# Antibody mutations against the FixI HMA domain, round by round

The target is the HMA domain of FixI, a nitrogen fixation protein from *Bradyrhizobium diazoefficiens*. HMA domains typically bind metal ions through a pair of cysteines, here C12 and C15.

Target sequence: KHIDLAVEGVHCAGCMAKIERGLSAIPDVTLARVNLTDRRVALEWKAGTLDPGRFIDRLEELGYKAY

The binder is an antibody Fv. I write HC for its heavy chain and LC for its light chain, and number each chain sequentially from its first residue.

Starting design: VH: QVQLVQSGAEVKKPGSSVKVSCKASGGNFRRYDISWVRQAPGQGLEWMGGIMILIDDTNYAQKFQGRVTITADESTSTAYMELSSLRSEDTAVYYCARESIPPSPSLDIWGQGTMVTVSS VL: DIQMTQSPSTLSASVGDRVTITCRASRDISNNLAWYQQKPGKAPKLLIYLASNLQSGVPSRFSGSGSGTEFTLTISSLQPDDFATYYCQQNDYDLRFTFGGGTKVEIK

Backbone model:
Amino acid sequence: KHIDLAVEGVHCAGCMAKIERGLSAIPDVTLARVNLTDRRVALEWKAGTLDPGRFIDRLEELGYKAY
Amino acid sequence: QVQLVQSGAEVKKPGSSVKVSCKASGGNFRRYDISWVRQAPGQGLEWMGGIMILIDDTNYAQKFQGRVTITADESTSTAYMELSSLRSEDTAVYYCARESIPPSPSLDIWGQGTMVTVSS
Amino acid sequence: DIQMTQSPSTLSASVGDRVTITCRASRDISNNLAWYQQKPGKAPKLLIYLASNLQSGVPSRFSGSGSGTEFTLTISSLQPDDFATYYCQQNDYDLRFTFGGGTKVEIK
């Protein structure tokens, strides 16, 4: 499964790393990749009970706003 | 209003270890990224490592890999840095610092520093 | 790790002078650079973040510029409170920080 989220406040390479590590720490996530130019994050995860709202919650815990 | 208060000065013998504490007050400690930076007398700033407390993810400078351990205890809002196999060259002031929130790869709140002296 | 080369190591200037400090990164770090001021016996103080943004409470005579590999801190009119040591710092893509060697600004 995959989703692509818009993220506000991604202005730096360090921001990319924090987002990617923070999302990859969620169980069953197989890919988290930030596109800094587009201000978006691509997510892939194993099918199951994982709800995409979890990614929005994690991004807010990291200090970012996602759509 | 966020403050970082560090443990007191220490005098250590070569070959021993030191563990410096960094207690946070104010804000949401779980969301902090804490770095440790040292400064030998008359020298510049040297980043040692850091922790993303939210996910318990640590990163260490290559120079300190294998000798430094950084941890955090959410129940006491305290981060720790332990440096092992101490040598006289490790004599320095050790600072903890928090990365700004939202992240902007900068250290906006600093502890007061902890002097660690290593001498025989 | 990314190397940060800061110049000059020491600078002597008079009150009122325009002071420029340079920091060079060993590879492109975009705008991921901060500047700090440190006075003897004190913790460093953040001045500039993301290369050019002034931290709250920092006097407007401080400014930062640059991107990529070359960065500059400028004090437009040096004041007595400004002699201190200044450090640049970057955060690389894997959350590791590197400081420049520092620039000590002494009043002539």

The starting design sits over the target's cysteine loop, the helix that follows it (A13 to A25), and a second helical stretch around R58 to L62. HC does much of the charged work: D33 and E99 both form salt bridges with target K18, and D57 forms one with target R21. HC R31 hydrogen-bonds to the backbone of target E60 and E61. Among the greasy contacts, HC I55 packs against target R21, G22 and A25, HC L54 covers E61 and L62, and LC L95 lies across A17, K18 and R21. LC N32 and Y93 reach the start of the helix, near C12 and A13.

Structures and effects here are all computed, not measured: each mutation is judged by how a structure prediction model rates the interface with and without it. Whether any of these designs really binds is unknown. Each round mutates the current template, which is replaced only when a variant does better.

## Round 1: LC D94N

Swapping the acidic D94 in CDR-L3 for its neutral look-alike N improves predicted binding, so N94 joins the template. The contacts don't really explain this. D94 makes only a marginal contact with target R21, and so does N94; on charge alone, one might expect the acid to be the better neighbor for an arginine. The other differences are small shifts in CDR-H3, where P102 picks up Y64 and P105 picks up K18, while P103 lets go of both.

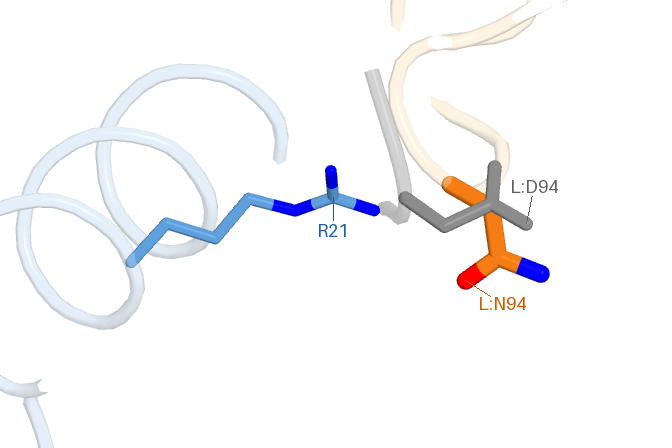
Close-up of LC D94N with target R21; the old side chain is gray, the new one orange and the target residue blue. Each close-up shows one of several predicted models, with close polar atoms joined by dashes; the discussion ignores those that don't recur across predictions.

## Round 2: LC L95H

Next door in CDR-L3, replacing L95 with histidine reduces predicted binding, and the template keeps its leucine. L95 packs against target A17, K18 and R21, whereas H95 has only a slight contact with R21. HC P105 also loses K18, although HC I101 gains G63. A likely reason is that the polar histidine ring is a poor substitute for a greasy side chain on this part of the helix.

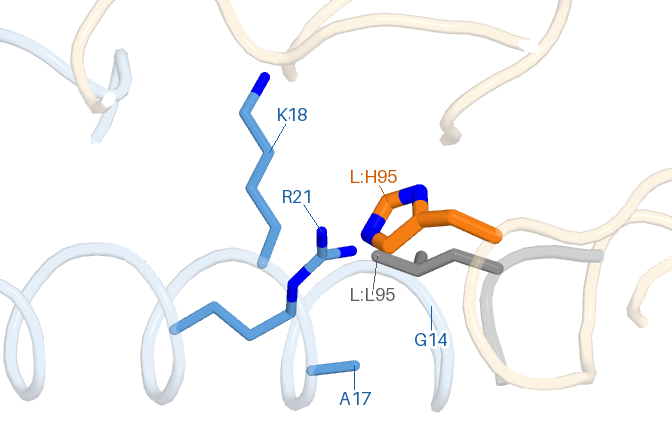
Close-up of LC L95H with target G14, A17, K18 and R21.

## Round 3: HC I55T

Putting threonine at I55 in CDR-H2 sends computed binding down sharply, so the template stays as it was. I55 is the residue that packs against target R21, G22 and A25. With T55, the model can no longer place the side chain with any certainty. Threonine is close to isoleucine in shape but smaller and more polar, which suggests that this patch depends on a fully nonpolar side chain.

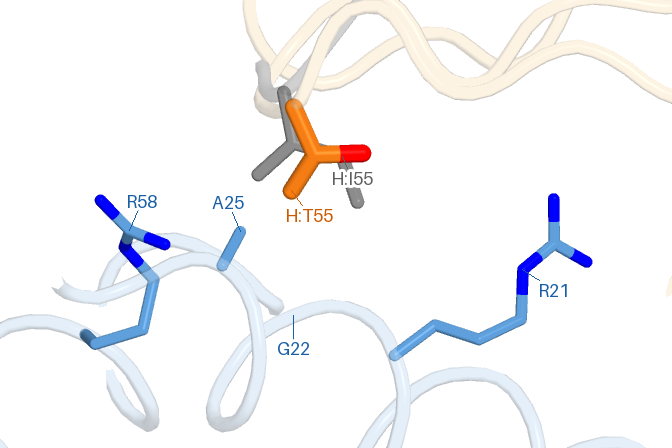
Close-up of HC I55T with target R21, G22, A25 and R58.

## Round 4: HC R31N and LC N32P

This pair, one mutation in CDR-H1 and one in CDR-L1, raises predicted affinity, and both enter the template. HC R31 packs against target E61 beforehand, and N31 does the same. LC N32 only grazes C12, A13 and G14, while P32 packs properly against C12. Elsewhere, HC N59 gains a hydrogen bond to R21, and P103 takes over K18 and Y64 as P105 and P102 release them. Trading a polar side chain for a nonpolar one beside C12 may help, but the two mutations arrive together, so neither can claim the gain.

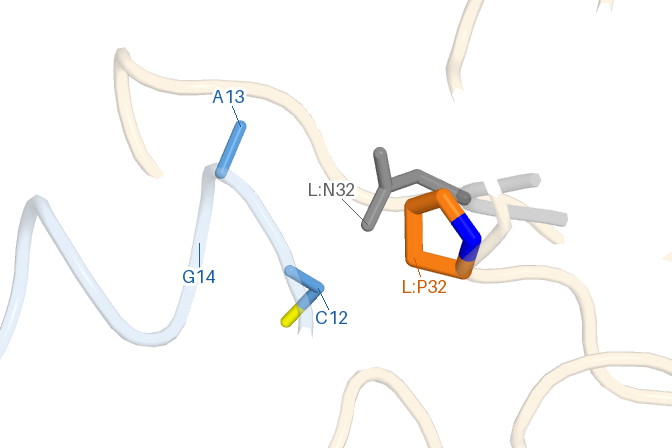
Close-up of LC N32P with target C12, A13 and G14.

## Round 5: HC E99D

Shortening the acid at position 99 in CDR-H3 leaves predicted binding essentially unchanged, so the template keeps E99. That is notable, because the contacts do change: E99 has a salt bridge with target K18, and D99 has no lasting contact with the target. HC P103 also loses K18 and Y64. One plausible reading is that K18 is still satisfied by the salt bridge from HC D33, which remains in place.

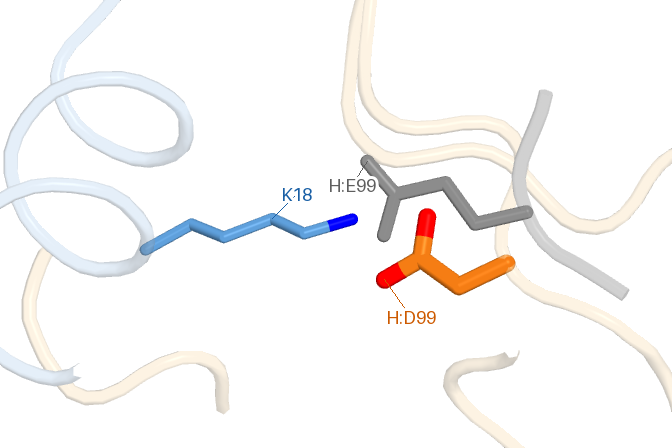
Close-up of HC E99D with target K18.

## Round 6: LC P32I

With isoleucine in place of the proline at LC 32, binding is predicted to weaken, and P32 stays. Both side chains pack against target C12, so the direct contact survives. The losses are nearby: LC Y93 no longer packs against M16 and A17, and HC N59 gives up its hydrogen bond to R21. HC P102 does gain Y64. Being nonpolar is evidently not enough at this position; the bulkier isoleucine may disturb its neighbors.

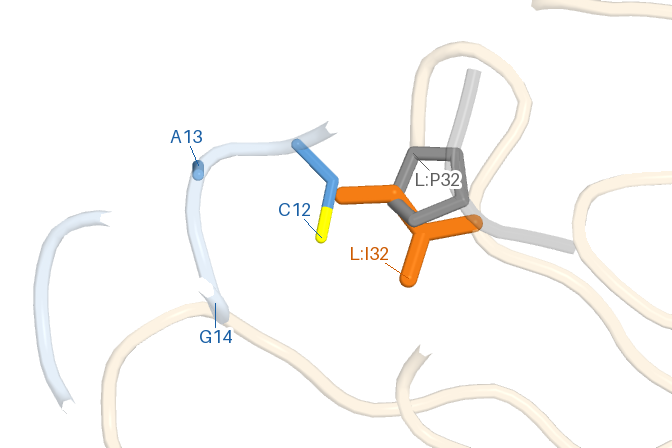
Close-up of LC P32I with target C12, A13 and G14.

## Round 7: LC L95F

Phenylalanine at LC 95 is predicted to diminish binding, and the template again holds on to leucine. L95 now packs against target G14, A17, K18 and R21. F95 keeps the last three but drops G14, and the hydrogen bond from HC N59 to R21 disappears as well. F95 is as greasy as the position seems to want, so its larger, flat ring is the likelier problem.

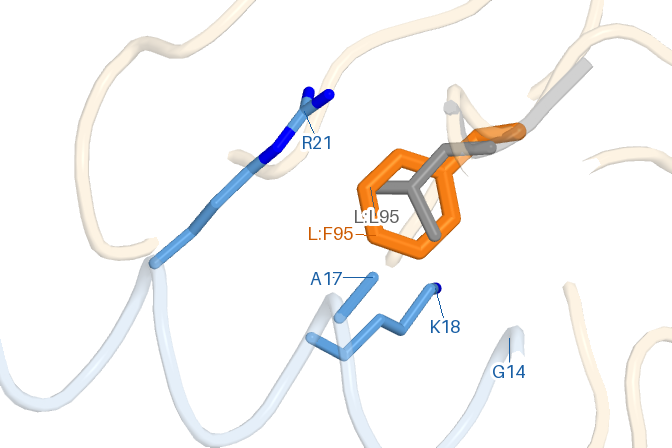
Close-up of LC L95F with target G14, A17, K18 and R21.

## Round 8: HC D33Y and HC E99S

Replacing both of these acids at once causes a large drop in computed binding, and neither mutation is kept. D33 and E99 each form a salt bridge with target K18; the model finds no reliable position for either Y33 or S99. The probable cause is charge, since the lysine loses both of its acidic partners. The round can't divide the blame, though round 5 shows that E99 can at least be shortened without a predicted penalty.

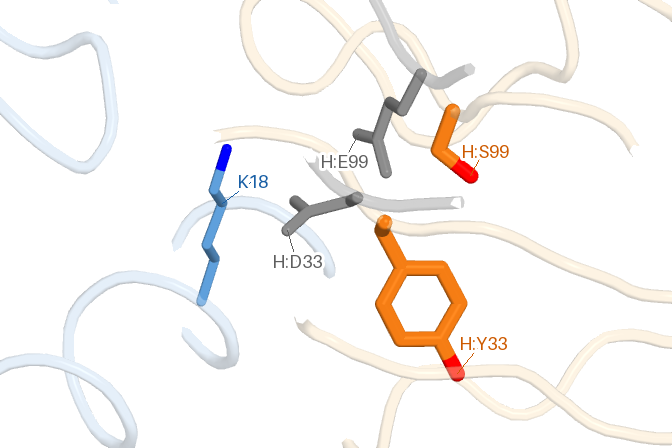
Close-up of HC E99S and HC D33Y with target K18.

## Round 9: HC Y32S, LC I29V and LC N91V

This trio improves predicted binding, and all three mutations pass into the template. Little of it can be read from the mutated residues themselves. HC 32 and LC 29 have no lasting contact with the target before or after, and LC N91's faint touch on G14 vanishes with V91. The visible gain is next door, where HC N31 now hydrogen-bonds to the backbone of target E61; HC P103 meanwhile loses K18. Any effect is probably indirect, and which mutation matters is unknown.

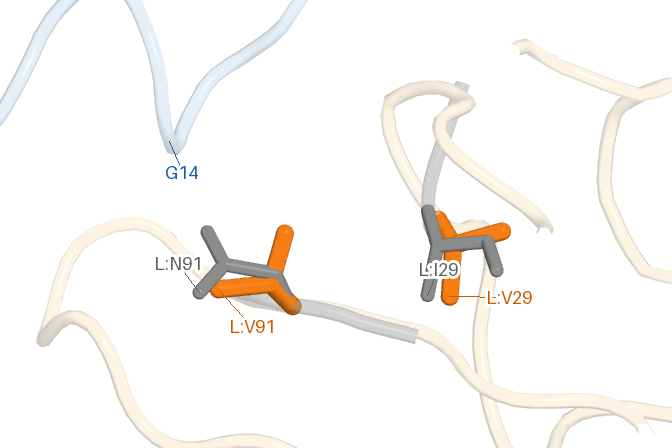
Close-up of LC N91V and LC I29V with target G14.

## Round 10: HC D33S and HC S104V

Predicted affinity falls heavily with this pair, so both are dropped. D33's salt bridge with target K18 shrinks to a glancing contact from S33. In CDR-H3, S104 grazes C12 and C15, and V104 touches nothing consistently. HC N59 also loses its hydrogen bond to R21, and LC Y93 its packing on E20. The missing negative charge at 33 is the natural suspect, even with E99 still bridging K18, but S104V hasn't been tested alone.

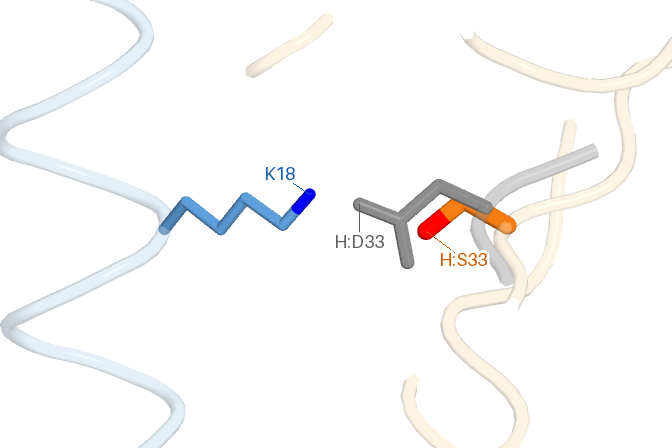
Close-up of HC D33S with target K18.

## Round 11: HC L54F and HC D57G

These two CDR-H2 mutations sharply reduce predicted binding, and the template is untouched. L54 packs against target E61 and L62; F54 shifts to R58 and E61. D57's salt bridge with R21 gives way to a marginal contact from G57. The backbone of HC T58 gains a hydrogen bond to R21, but the one from N59 is lost, as is the salt bridge between HC R30 and E61. Glycine has no charge to offer an arginine, which probably hurts, though the share due to L54F is unclear.

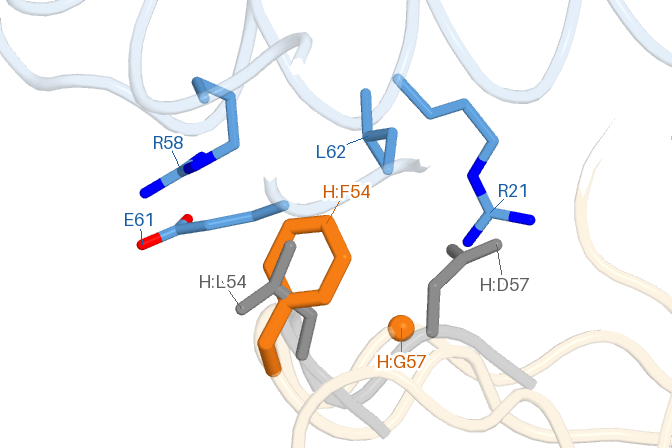
Close-up of HC L54F and HC D57G with target R21, R58, E61 and L62.

## Round 12: HC M52Q, HC I101Y and HC P105F

Computed binding goes down by a wide margin here, and none of the three is adopted. Yet the mutated residues look busy. Q52 still packs on target K18, Y101 gains a hydrogen bond to the backbone of E60 and packs on G63, and F105 adds C15 to P105's contacts with C12, G14 and K18. The damage shows elsewhere: HC R30 and E99 lose their salt bridges with E61 and K18, and N31 its hydrogen bond to E61's backbone. Perhaps the added aromatic bulk displaces those polar contacts.

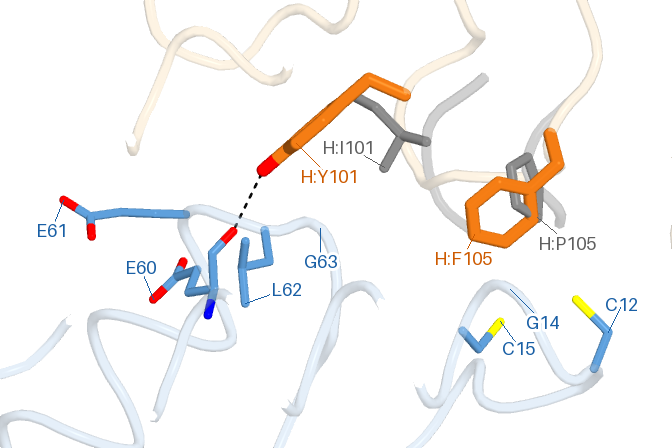
Close-up of HC P105F and HC I101Y with target C12, G14, C15, E60, E61, L62 and G63.

## Round 13: HC P102W and LC D92L

Another steep predicted loss, and the template stands. HC P102 packs against target G63 and Y64; W102 abandons both and packs on G9 instead. LC D92 only brushes A13 and G14, and L92 only brushes G14. Tryptophan is probably too large for the spot that proline fills, although D92L came along and can't be cleared.

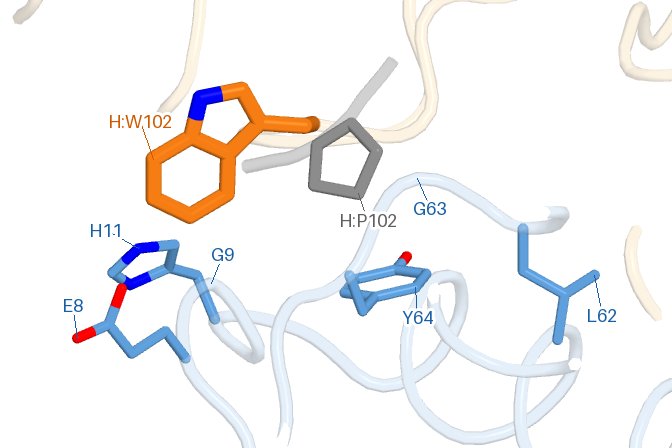
Close-up of HC P102W with target E8, G9, H11, L62, G63 and Y64.

## Round 14: HC I55M, LC D92N and LC L95A

This triple is predicted to diminish binding severely, and the template doesn't change. The model can't settle any of the three new side chains. That puts at risk I55's packing on target R21, G22 and A25, and L95's on G14, A17, K18 and R21; D92 had little to lose. Alanine is probably too small to replace leucine's contacts, but the round doesn't separate that from I55M.

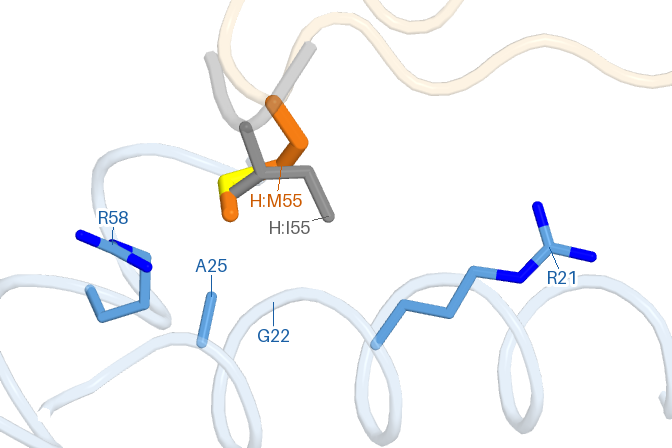
Close-up of HC I55M with target R21, G22, A25 and R58.

## Round 15: LC L95W

Tryptophan at LC 95 greatly lowers predicted affinity, so L95 remains. Of leucine's four target contacts, W95 keeps only K18. LC Y93 loses its packing on A17 and its hydrogen bond to E20, and HC N59 loses its bond to R21. New packing from HC M52 on R21 and E99 on K18 doesn't make up for it. Size is the likely culprit.

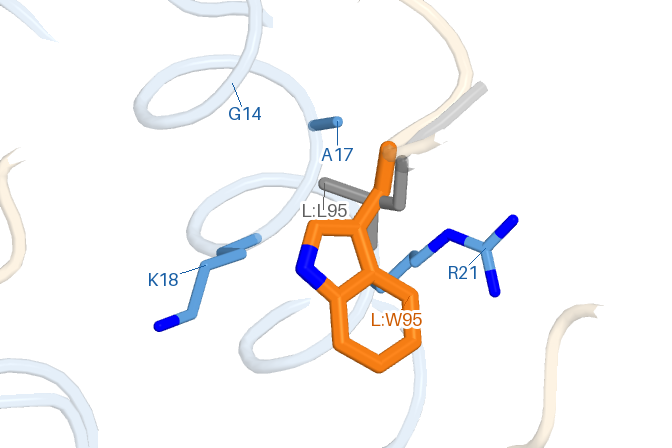
Close-up of LC L95W with target G14, A17, K18 and R21.

## The final design

The best design is the template from round 9. It carries HC R31N and Y32S with LC I29V, N32P, N91V and D94N, and its predicted binding is far better than the starting design's.

Final design: VH: QVQLVQSGAEVKKPGSSVKVSCKASGGNFRNSDISWVRQAPGQGLEWMGGIMILIDDTNYAQKFQGRVTITADESTSTAYMELSSLRSEDTAVYYCARESIPPSPSLDIWGQGTMVTVSS VL: DIQMTQSPSTLSASVGDRVTITCRASRDVSNPLAWYQQKPGKAPKLLIYLASNLQSGVPSRFSGSGSGTEFTLTISSLQPDDFATYYCQQVDYNLRFTFGGGTKVEIK

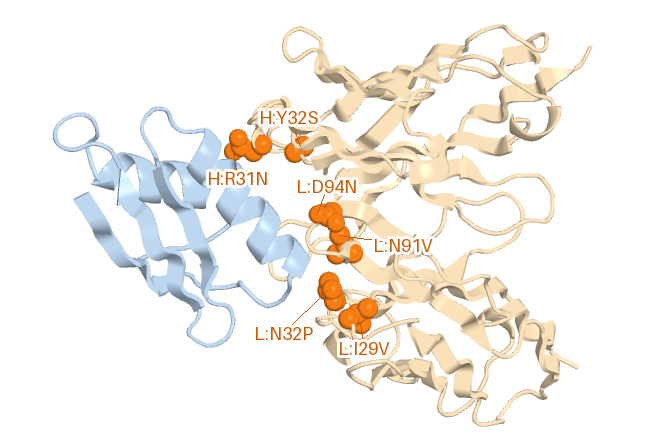
The whole final complex, with the target in pale blue, the binder in pale orange, and the side chains that differ from the start as orange spheres.

## What this target wants from a binder

The predictions favor acids facing the target's basic helix. For K18, that means aspartate at HC 33 and an acid at HC 99, where glutamate and aspartate do equally well. Both rounds that remove D33 lose heavily, though always with a partner mutation. For R21, D57 looks worth keeping, with the same caveat.

Between those charges, the helix wants greasy side chains of the right size. HC 55 favors isoleucine: threonine alone is costly, and methionine fails in company. LC 95 favors leucine: histidine, phenylalanine and tryptophan each do worse on their own, with tryptophan the worst, and alanine fails only as part of a triple.

Near the cysteine loop, compact residues are the safer choice. LC 32 prefers proline to isoleucine, while its advantage over asparagine is tied up with HC R31N. Prolines at HC 102 and 105 are best left alone, since large aromatics there coincide with big losses, if never in isolation.

So avoid stripping out the acids, putting polar groups in the greasy patches, or forcing in bulk. And stay modest about the rest: LC D94N helps by itself for no visible reason, and the round 9 trio helps without saying which member matters.